User: The target is an mRNA interferase from Bacillales.

Target sequence: MKRGDVYLADLSPVKGSEQGGKRPVVIIQNNTGNKYSPTVIVAAITGKINKAKIPTHVEIDADTYHLDMDSVILLEQIRTIDKKRLLERLTNLSEEKMKEVDNALAISVDLHPLT

Starting nanobody, numbered sequentially along the chain: QVQLQESGGGLVQAGGSLRLSCAASGGTFNIRDMAWFRQAPGKAREFAAGINLSGSRIDYEDSVKGRFTISRDNAKNTMYLQMNSLKPEDTAVYYCAADGKIYVGPTINWNKLKYWGKGTQVTVSS

In silico complex, binder last:
């Protein structure tokens, strides 16, 4: 598995506004961790529900990635999960899309570039 | 082109069993989700059972739960439906359906599967 891969994952149980159930996630962990760790860091993917533009959301096009609907990656819904929760590899995101993910993740966790 | 071929239908007494198969060919690399639908005489086609590529998502229509078991063998590109405790109400043409789309939500919309077989007749006598 590599950073930018999209997997079906079992995110249950959850509480409140957390994204749960079996759903796509994108791998955002570095590839050293992806190779050697029993855990992985992911961001949830859900169907696009409305017009709101949120800086921690990254849109992904249904036609480009063969999804059933236009969708959004939620960089505020990040989790560390055991790799056993990963059920099925679905696709991978382009380098351009992962640049958008990097920016949204930095906003979500309040990281600033070093100058 | 993806092609789906059902087999294993036939005539069986009530309480009996049948095993249906659906073999996928012609570009199966694009197939992820597969399902069985059935159409009784004079009725609309209805969902019976569905399974995703990994087998981690399995759904059954309520009237078949506990009697039918869906499975697949990805090395053979084949889906199965084990039908036990058959009833006359199970008499129908059984269709295989499949698609390669990635479903983002918590459930798969089995009615939107792209590829369909020609069906196999199952007749359950009383």
């Amino acid at each position: 598995m590599k950073r930018g891969d999209v997997y079906l994952a079992d995110l249950s149980p959850v509480k409140g506004s957390e994204q749960g159930g079996k759903r796509p996630v994108v791998i955002i962990q570095n590839n050293t961790g992806n190779k050697y760790s029993p855990t992985v860091i992911v961001a949830a993917i859900t169907g696009k529900i409305n017009k709101a533009k949120i800086p921690t959301h990254v849109e992904i096009d249904a036609d480009t990635y063969h999804l059933d609907m236009d969708s959004v990656i939620l960089l505020e819904q990040i989790r560390t999960i055991d790799k056993k929760r990963l059920l099925e590899r679905l696709t991978n995101l382009s380098e351009e899309k992962m640049k958008e993910v990097d920016n949204a993740l930095a906003i979500s966790v309040d990281l600033h570039p070093l100058t | 082109q993806v092609q789906l071929q059902e087999s294993g239908g036939g005539l069986v007494q009530a309480g009996g069993s049948l095993r249906l198969s659906c073999a996928a060919s012609g570009g199966t690399f694009n197939i992820r989700d597969m399902a069985w639908f059935r159409q009784a005489p004079g009725k609309a086609r209805e969902f019976a059972a569905g399974i995703n590529l990994s087998g981690s998502r399995i759904d059954y229509e309520d009237s078949v739960k506990g009697r039918f078991t869906i499975s697949r063998d990805n090395a053979k590109n084949t889906m199965y439906l084990q039908m036990n405790s058959l009833k006359p109400e199970d008499t129908a043409v059984y269709y295989c359906a499949a698609d390669g789309k990635i479903y983002v939500g918590p459930t798969i919309n089995w009615n939107k599967l792209k590829y369909w077989g020609k069906g196999t007749q199952v007749t359950v006598s009383s």

Model: All structures and binding outcomes here are computed predictions, with no experimental measurements behind them.

User: Weaker or stronger: the binder with S54G and V104R?

Model: Far weaker, by prediction, with no reliable bound structure. In the starting design, Ser54 in CDR2 hydrogen-bonds to target Glu88, and Val104 in CDR3 nestles among target Pro24, Ile45, Thr46, Leu67 and Ser71. Glycine removes a hydroxyl, and a long, charged arginine probably fits that largely nonpolar pocket poorly. The starting design remains the parent.

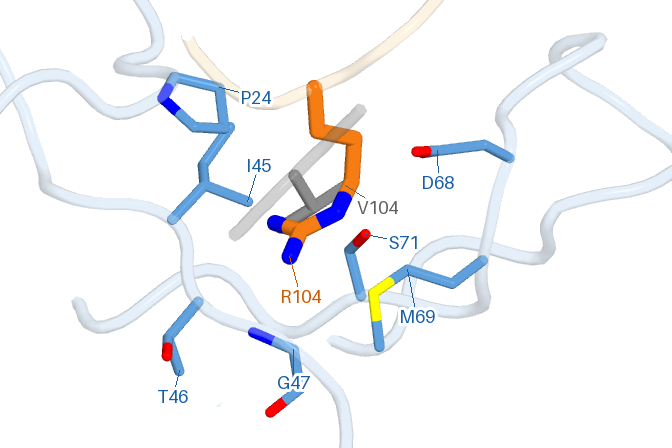
V104R is shown near target Pro24, Ile45, Thr46 and Ser71, with the old side chain gray, the new one orange and target residues blue. Throughout, dashed lines are the polar contacts of just the one model drawn; only those that persist from model to model count as bonds in the text.

User: Do R32T and I102T tend to improve or spoil binding?

Model: They are predicted to spoil it badly, leaving no trustworthy pose. The parent's Arg32 in CDR1 forms a salt bridge with target Glu88, while Ile102 in CDR3 rests against target Leu67, Leu90 and Thr91. Threonine removes the charge from one site and brings polarity to a greasy patch at the other; either could contribute.

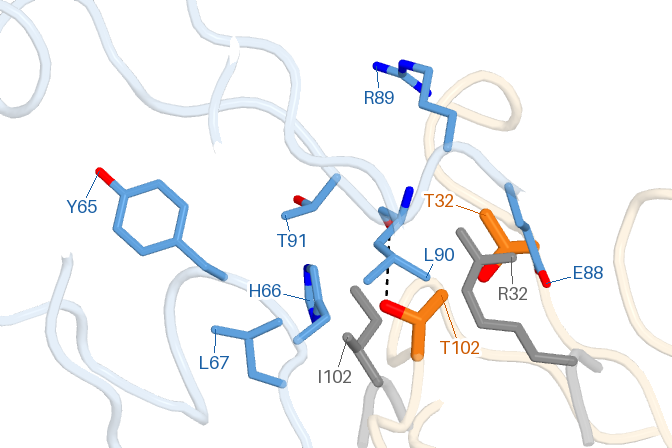
I102T and R32T are shown with target His66, Leu67, Glu88 and Leu90.

User: Any binding penalty from F29R with Y103F?

Model: None; it's a predicted bonus, and this becomes the parent. Position 29 in CDR1 makes no lasting target contact before or after. At 103 in CDR3, phenylalanine lies against target Asp68 as tyrosine does, so the hydroxyl looks dispensable. These contacts don't explain the gain.

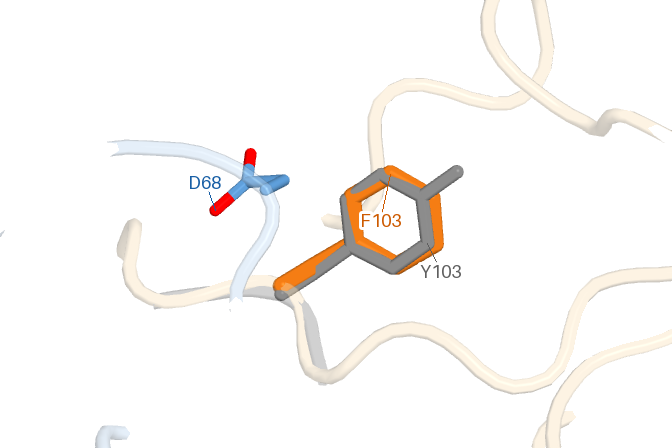
Y103F is shown beside target Asp68.

User: What happens to affinity when K101E and P106L are introduced?

Model: Predicted affinity falls sharply, and the binder's placement becomes uncertain. In the parent's CDR3, Lys101 leans on target His66 and Leu67, and Pro106 grazes target Lys22 and Arg23. Glutamate might be repelled by nearby target Asp68, though the bulkier leucine could also be responsible.

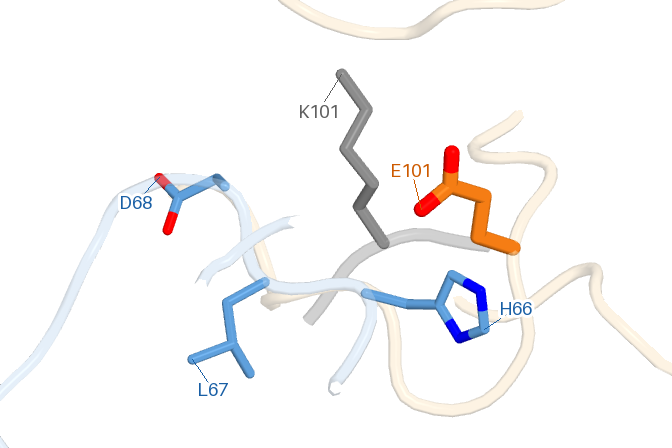
K101E is shown near target His66, Leu67 and Asp68, with the variant laid onto the parent's pose.

User: Is the binder weaker or stronger with N52Q and I102Y?

Model: Much weaker in the prediction, which yields no dependable complex. The parent's Asn52 in CDR2 hydrogen-bonds to target Glu88, and Ile102 pairs its backbone with those of target His66 and Asp68. Glutamine's extra length may misplace the amide, while a tyrosine ring may push the paired backbones apart.

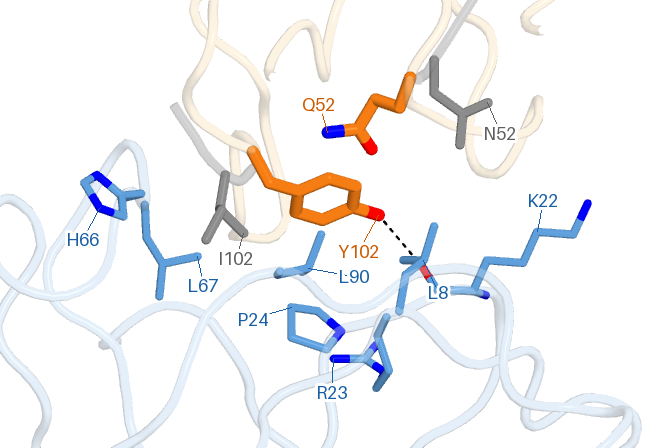
I102Y and N52Q are shown with target Leu8, Lys22, His66, Leu67 and Leu90.

User: Does combining S54Y, R57S and I102L improve or spoil binding?

Model: It spoils predicted binding severely, and no convincing pose emerges. Tyrosine may crowd target Glu88, where Ser54 fits. Serine lacks the reach of CDR2's Arg57, which touches target Leu8 and hydrogen-bonds to the backbone of target Lys22. Leucine keeps binder position 102 nonpolar but shifts its branching. These effects can't be separated.

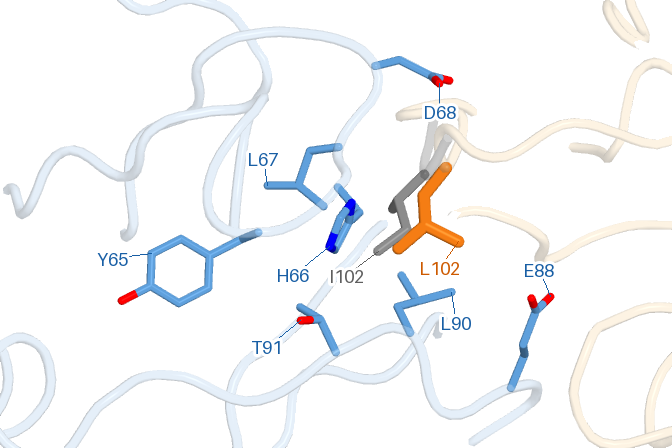
I102L is shown among target His66, Leu67, Leu90 and Thr91.

User: Is there a binding penalty from R32N and P106G?

Model: Yes, a large predicted penalty, with the new contacts unresolved. Asparagine cannot reproduce Arg32's salt bridge to target Glu88. Binder Pro106 has little contact to lose, but glycine could loosen CDR3. The cause may be either or both.

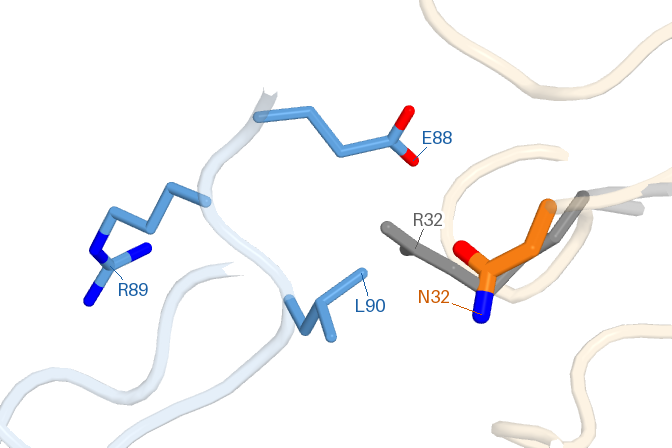
R32N is shown with target Glu88, Arg89 and Leu90.

User: How does affinity respond to R32Y, S56R and F103G?

Model: Computed affinity drops steeply, without a credible bound arrangement. The substitutions remove Arg32's charge beside target Glu88 and Phe103's ring against target Asp68. In CDR2, Ser56 sits against target Leu87 and bonds through its backbone to target Lys22, so arginine there may bring both crowding and repulsion.

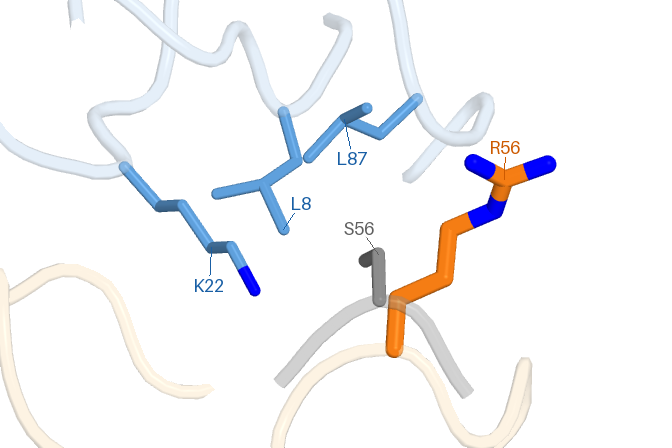
S56R is shown near target Leu8, Lys22 and Leu87.

User: Weaker or stronger with S56G, V104I and G105N?

Model: Weaker, as modelled. The binder's Gly56 keeps the backbone bond to target Lys22 but gives up target Leu87. Ile104 trades target Pro24 for Met69, and neighbouring position 105 shifts its faint contact from target Lys22 to Gly47 and Met69. Binder Pro106 settles onto target Arg23, but Arg57 loses target Leu8 and its bond to Lys22. The larger CDR3 side chains may seat the binder differently, at CDR2's expense.

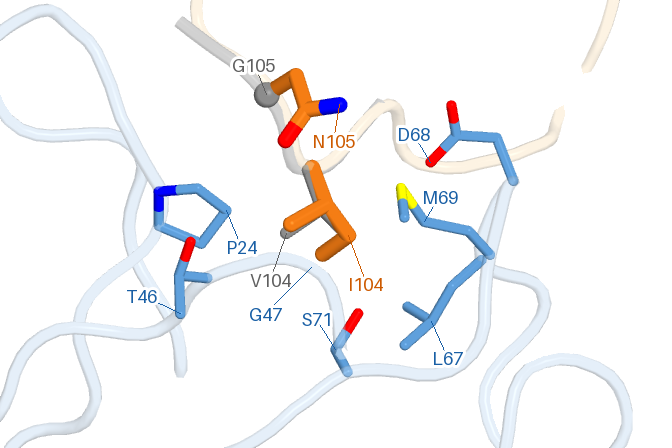
V104I and G105N are shown with target Pro24, Gly47, Leu67 and Met69.

User: Would S54D, K101S and F103S tend to improve binding or spoil it?

Model: They are expected to spoil it greatly. The binder's Asp54 bonds to the backbone of target Glu88 but puts like charges together, a plausible cost. Ser101 contacts target Asp68 instead of His66 and Leu67, while Ser103 only skims target Pro24 and Asp68. The hydrogen bonds from binder Asn52 and Arg57 also disappear.

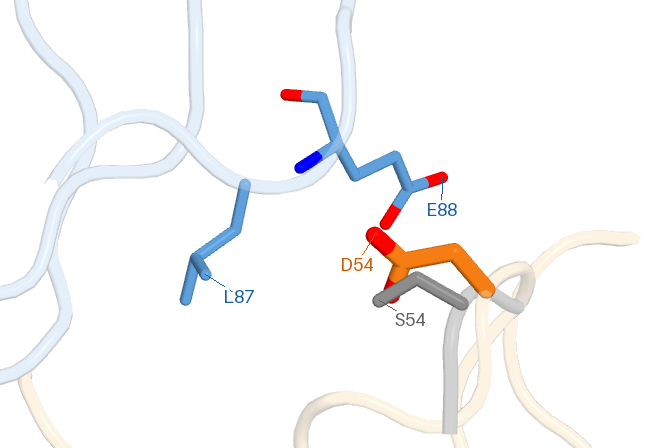
S54D is shown beside target Leu87 and Glu88.

User: Any penalty from N52W and L53N?

Model: Yes, predicted binding suffers. In CDR2, Trp52 exchanges the hydrogen bond with target Glu88 for packing against target Leu8 and Lys22. Asn53 gains a bond to that glutamate, which leucine only brushes. However, binder Arg57 loses target Leu8 and its bond to Lys22, suggesting that the big ring displaces it.

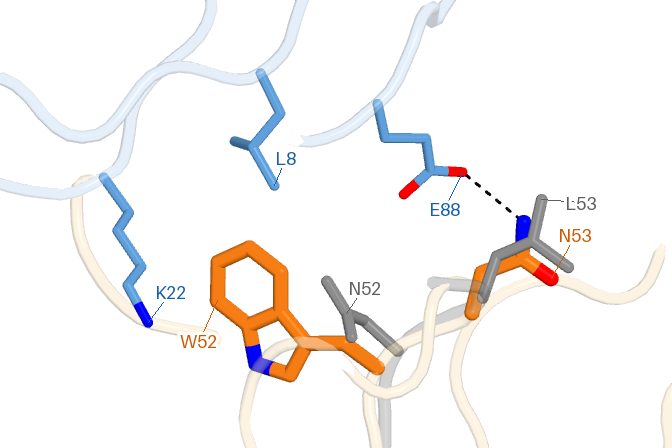
N52W and L53N are shown with target Leu8, Lys22 and Glu88.

User: What happens to affinity with R32L, F103N and V104P?

Model: Modelled affinity falls a long way, and no pose can be trusted. The parent's Val104 makes a backbone hydrogen bond to target Asp68, which proline, lacking an amide hydrogen, may be unable to keep. The binder also gives up Phe103's ring and Arg32's charge, so proline can't be singled out.

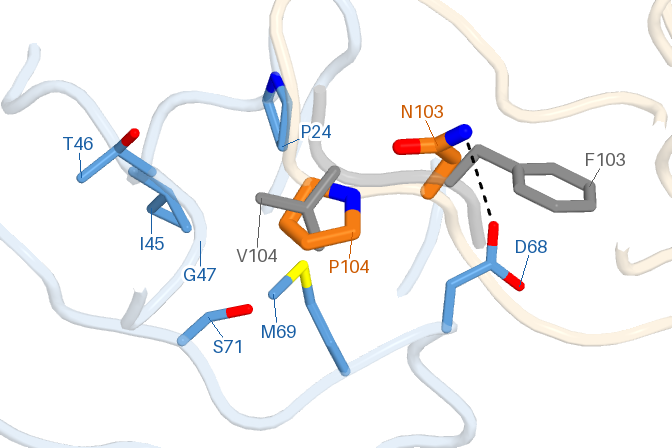
V104P and F103N are shown near target Pro24, Ile45, Asp68 and Ser71.

User: Do R32Y and R57E leave the binder weaker or stronger?

Model: Far weaker, by computation, with no well-defined complex. In the parent, Arg32 pairs with target Glu88, and Arg57 bonds to the backbone of target Lys22. Tyrosine cannot supply that charge, nor glutamate donate that bond, so separate attachments may fail together.

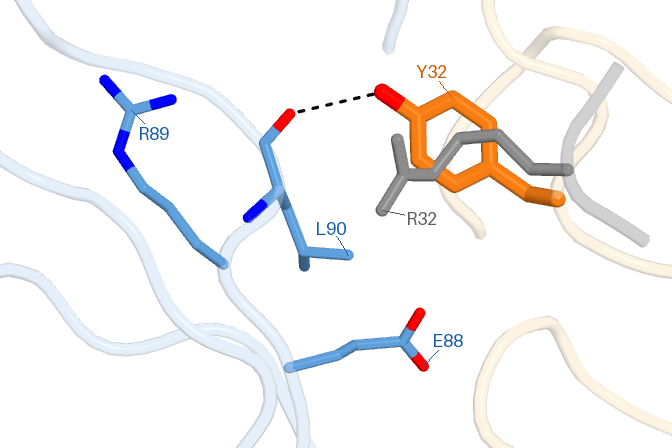
R32Y is shown with target Glu88, Arg89 and Leu90.

User: Do I102V and F103L improve or spoil binding?

Model: They spoil it heavily in the prediction, leaving the binding mode unclear. Valine shortens the side chain lying against target Leu67, Leu90 and Thr91, and leucine replaces the flat ring against target Asp68. Both are still nonpolar, which suggests that shape matters in this stretch of CDR3.

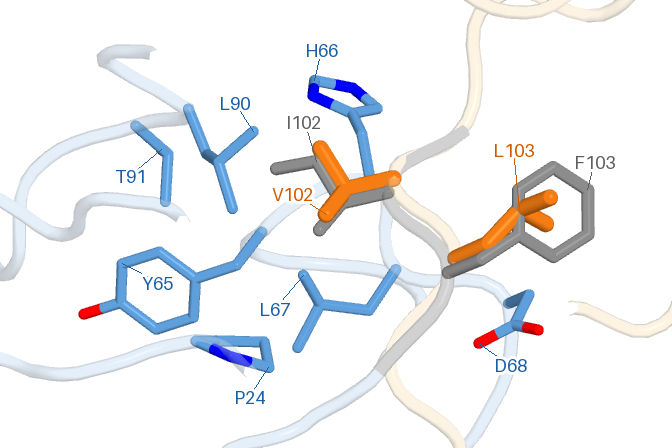
I102V and F103L are shown with target Leu67, Asp68, Leu90 and Thr91.

User: Do D33L and P106S carry a binding penalty?

Model: No, they bring a predicted bonus, and both join the parent. Position 33 in CDR1 has no persistent target contact as either residue. Ser106 extends proline's light touch on target Lys22 and Arg23 to Gly20 and Gly21. Such faint contacts hardly explain the improvement.

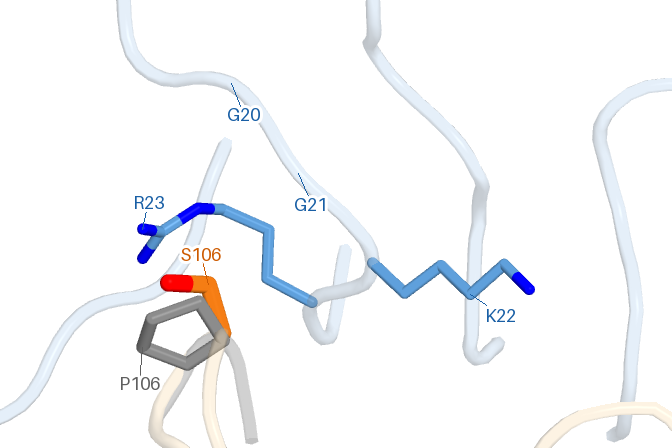
P106S is shown beside target Gly20, Gly21, Lys22 and Arg23.

User: What do G100D, K101R and G105S do to affinity?

Model: Predicted affinity rises, and these CDR3 substitutions are carried forward. Where glycine makes no stable contact, Asp100 rests on target His66 and hydrogen-bonds to it through both backbone and side chain. Arg101 keeps lysine's contacts with target His66, Leu67 and Asp68, Ser105 still only grazes target Lys22, and Ser106 now packs against target Gly21. The new bonds are a plausible cause, but this round doesn't isolate them.

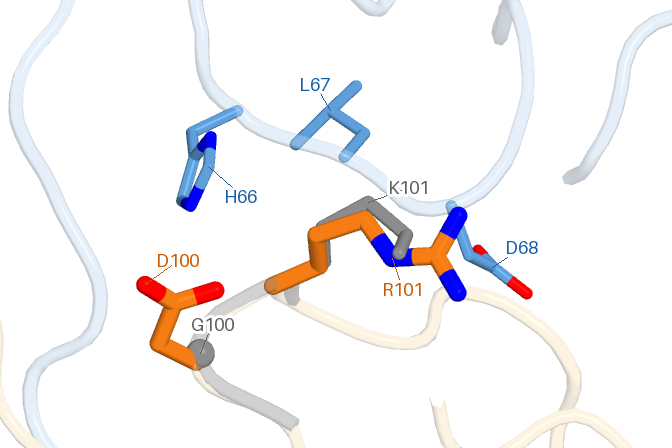
K101R and G100D are shown with target His66, Leu67 and Asp68.

User: Weaker or stronger: the binder with R29L and F103R?

Model: Much weaker, as predicted. In this parent, Arg29 reaches target His66, a contact that leucine loses. Arg103 still lies against target Asp68, but forms no salt bridge. Binder Ser105 gains bonds to that aspartate and Val104 picks up target Met69, yet Arg32 lets go of target Leu90 and Asn52 loses its bond to target Glu88. Those losses seem to outweigh the gains.

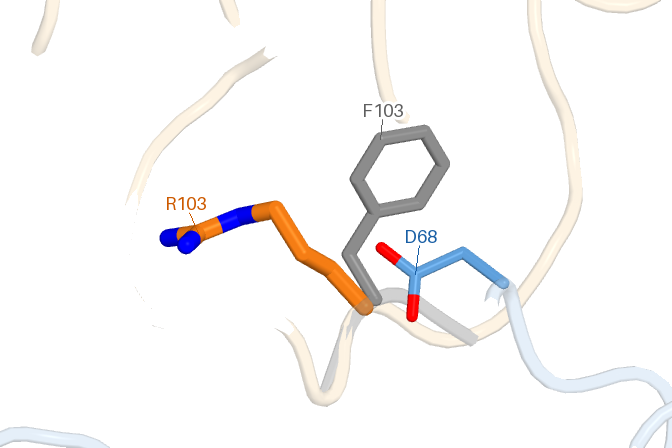
F103R is shown beside target Asp68.

User: Do R32L and S106P tend to improve or spoil binding?

Model: They seem to do neither in the prediction, so the parent stays. Leu32 loses the salt bridge and only brushes target Glu88 and Leu90, while Pro106 keeps target Gly21 and adds Arg23. Binder Arg57 loses target Leu8, and Asp100 loses its backbone bond to target His66. Arg32 thus looks replaceable here: either this background compensates, or the earlier losses owe much to the accompanying substitutions.

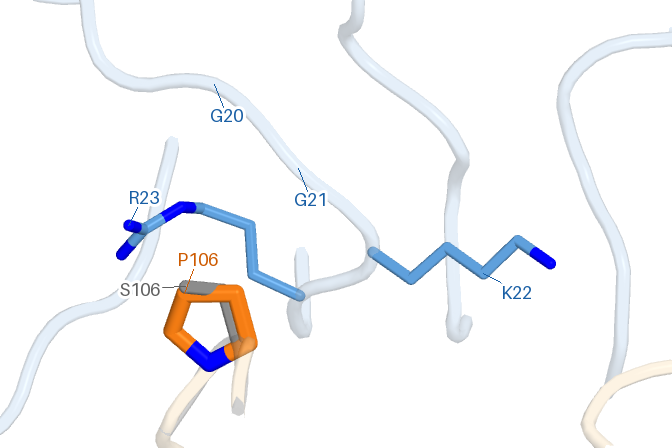
S106P is shown with target Gly20, Gly21, Lys22 and Arg23.

User: Which design comes out best overall?

Model: The one carrying F29R, D33L, G100D, K101R, Y103F, G105S and P106S. It is predicted to bind far better than the start, with a confidently modelled interface.

Its sequence: QVQLQESGGGLVQAGGSLRLSCAASGGTRNIRLMAWFRQAPGKAREFAAGINLSGSRIDYEDSVKGRFTISRDNAKNTMYLQMNSLKPEDTAVYYCAADDRIFVSSTINWNKLKYWGKGTQVTVSS

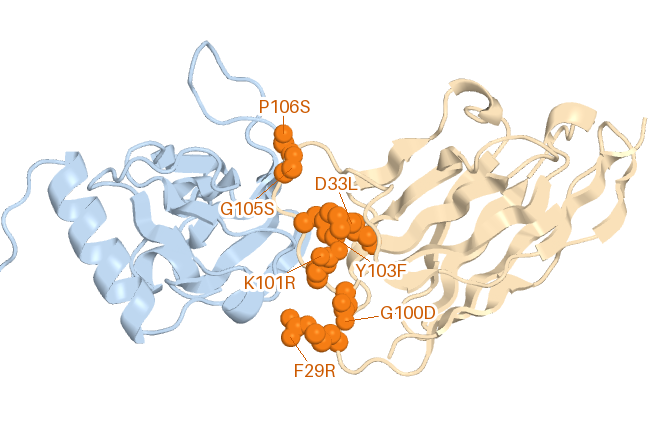
The whole final complex is shown with the target pale blue, the binder pale orange and side chains that differ from the start as orange spheres.

User: What does this target want from a binder?

Model: The predictions favor a CDR3 whose backbone bonds to target His66 and Asp68, with closely fitting nonpolar side chains: isoleucine at 102 against target Leu67, Leu90 and Thr91, phenylalanine at 103, and valine at 104 beside target Pro24 and Ile45. Around them, the best design has a hydrogen-bonding aspartate at 100 and long, positive side chains at 29 and 101, all touching target His66.

In CDR2, they favor small polar residues, Asn52 and Ser54, around target Glu88, with Ser56 and Arg57 by target Lys22. Binder Arg32 adds a salt bridge to that glutamate, although leucine is tolerated alongside Pro106 in the best design.

They argue against an acid at binder position 54, 57 or 101, extra bulk at 52, 54 or 56, losing the ring at 103, and replacing Ile102 or Val104, even conservatively. Every round changes several residues together, so these preferences for individual positions remain inferences.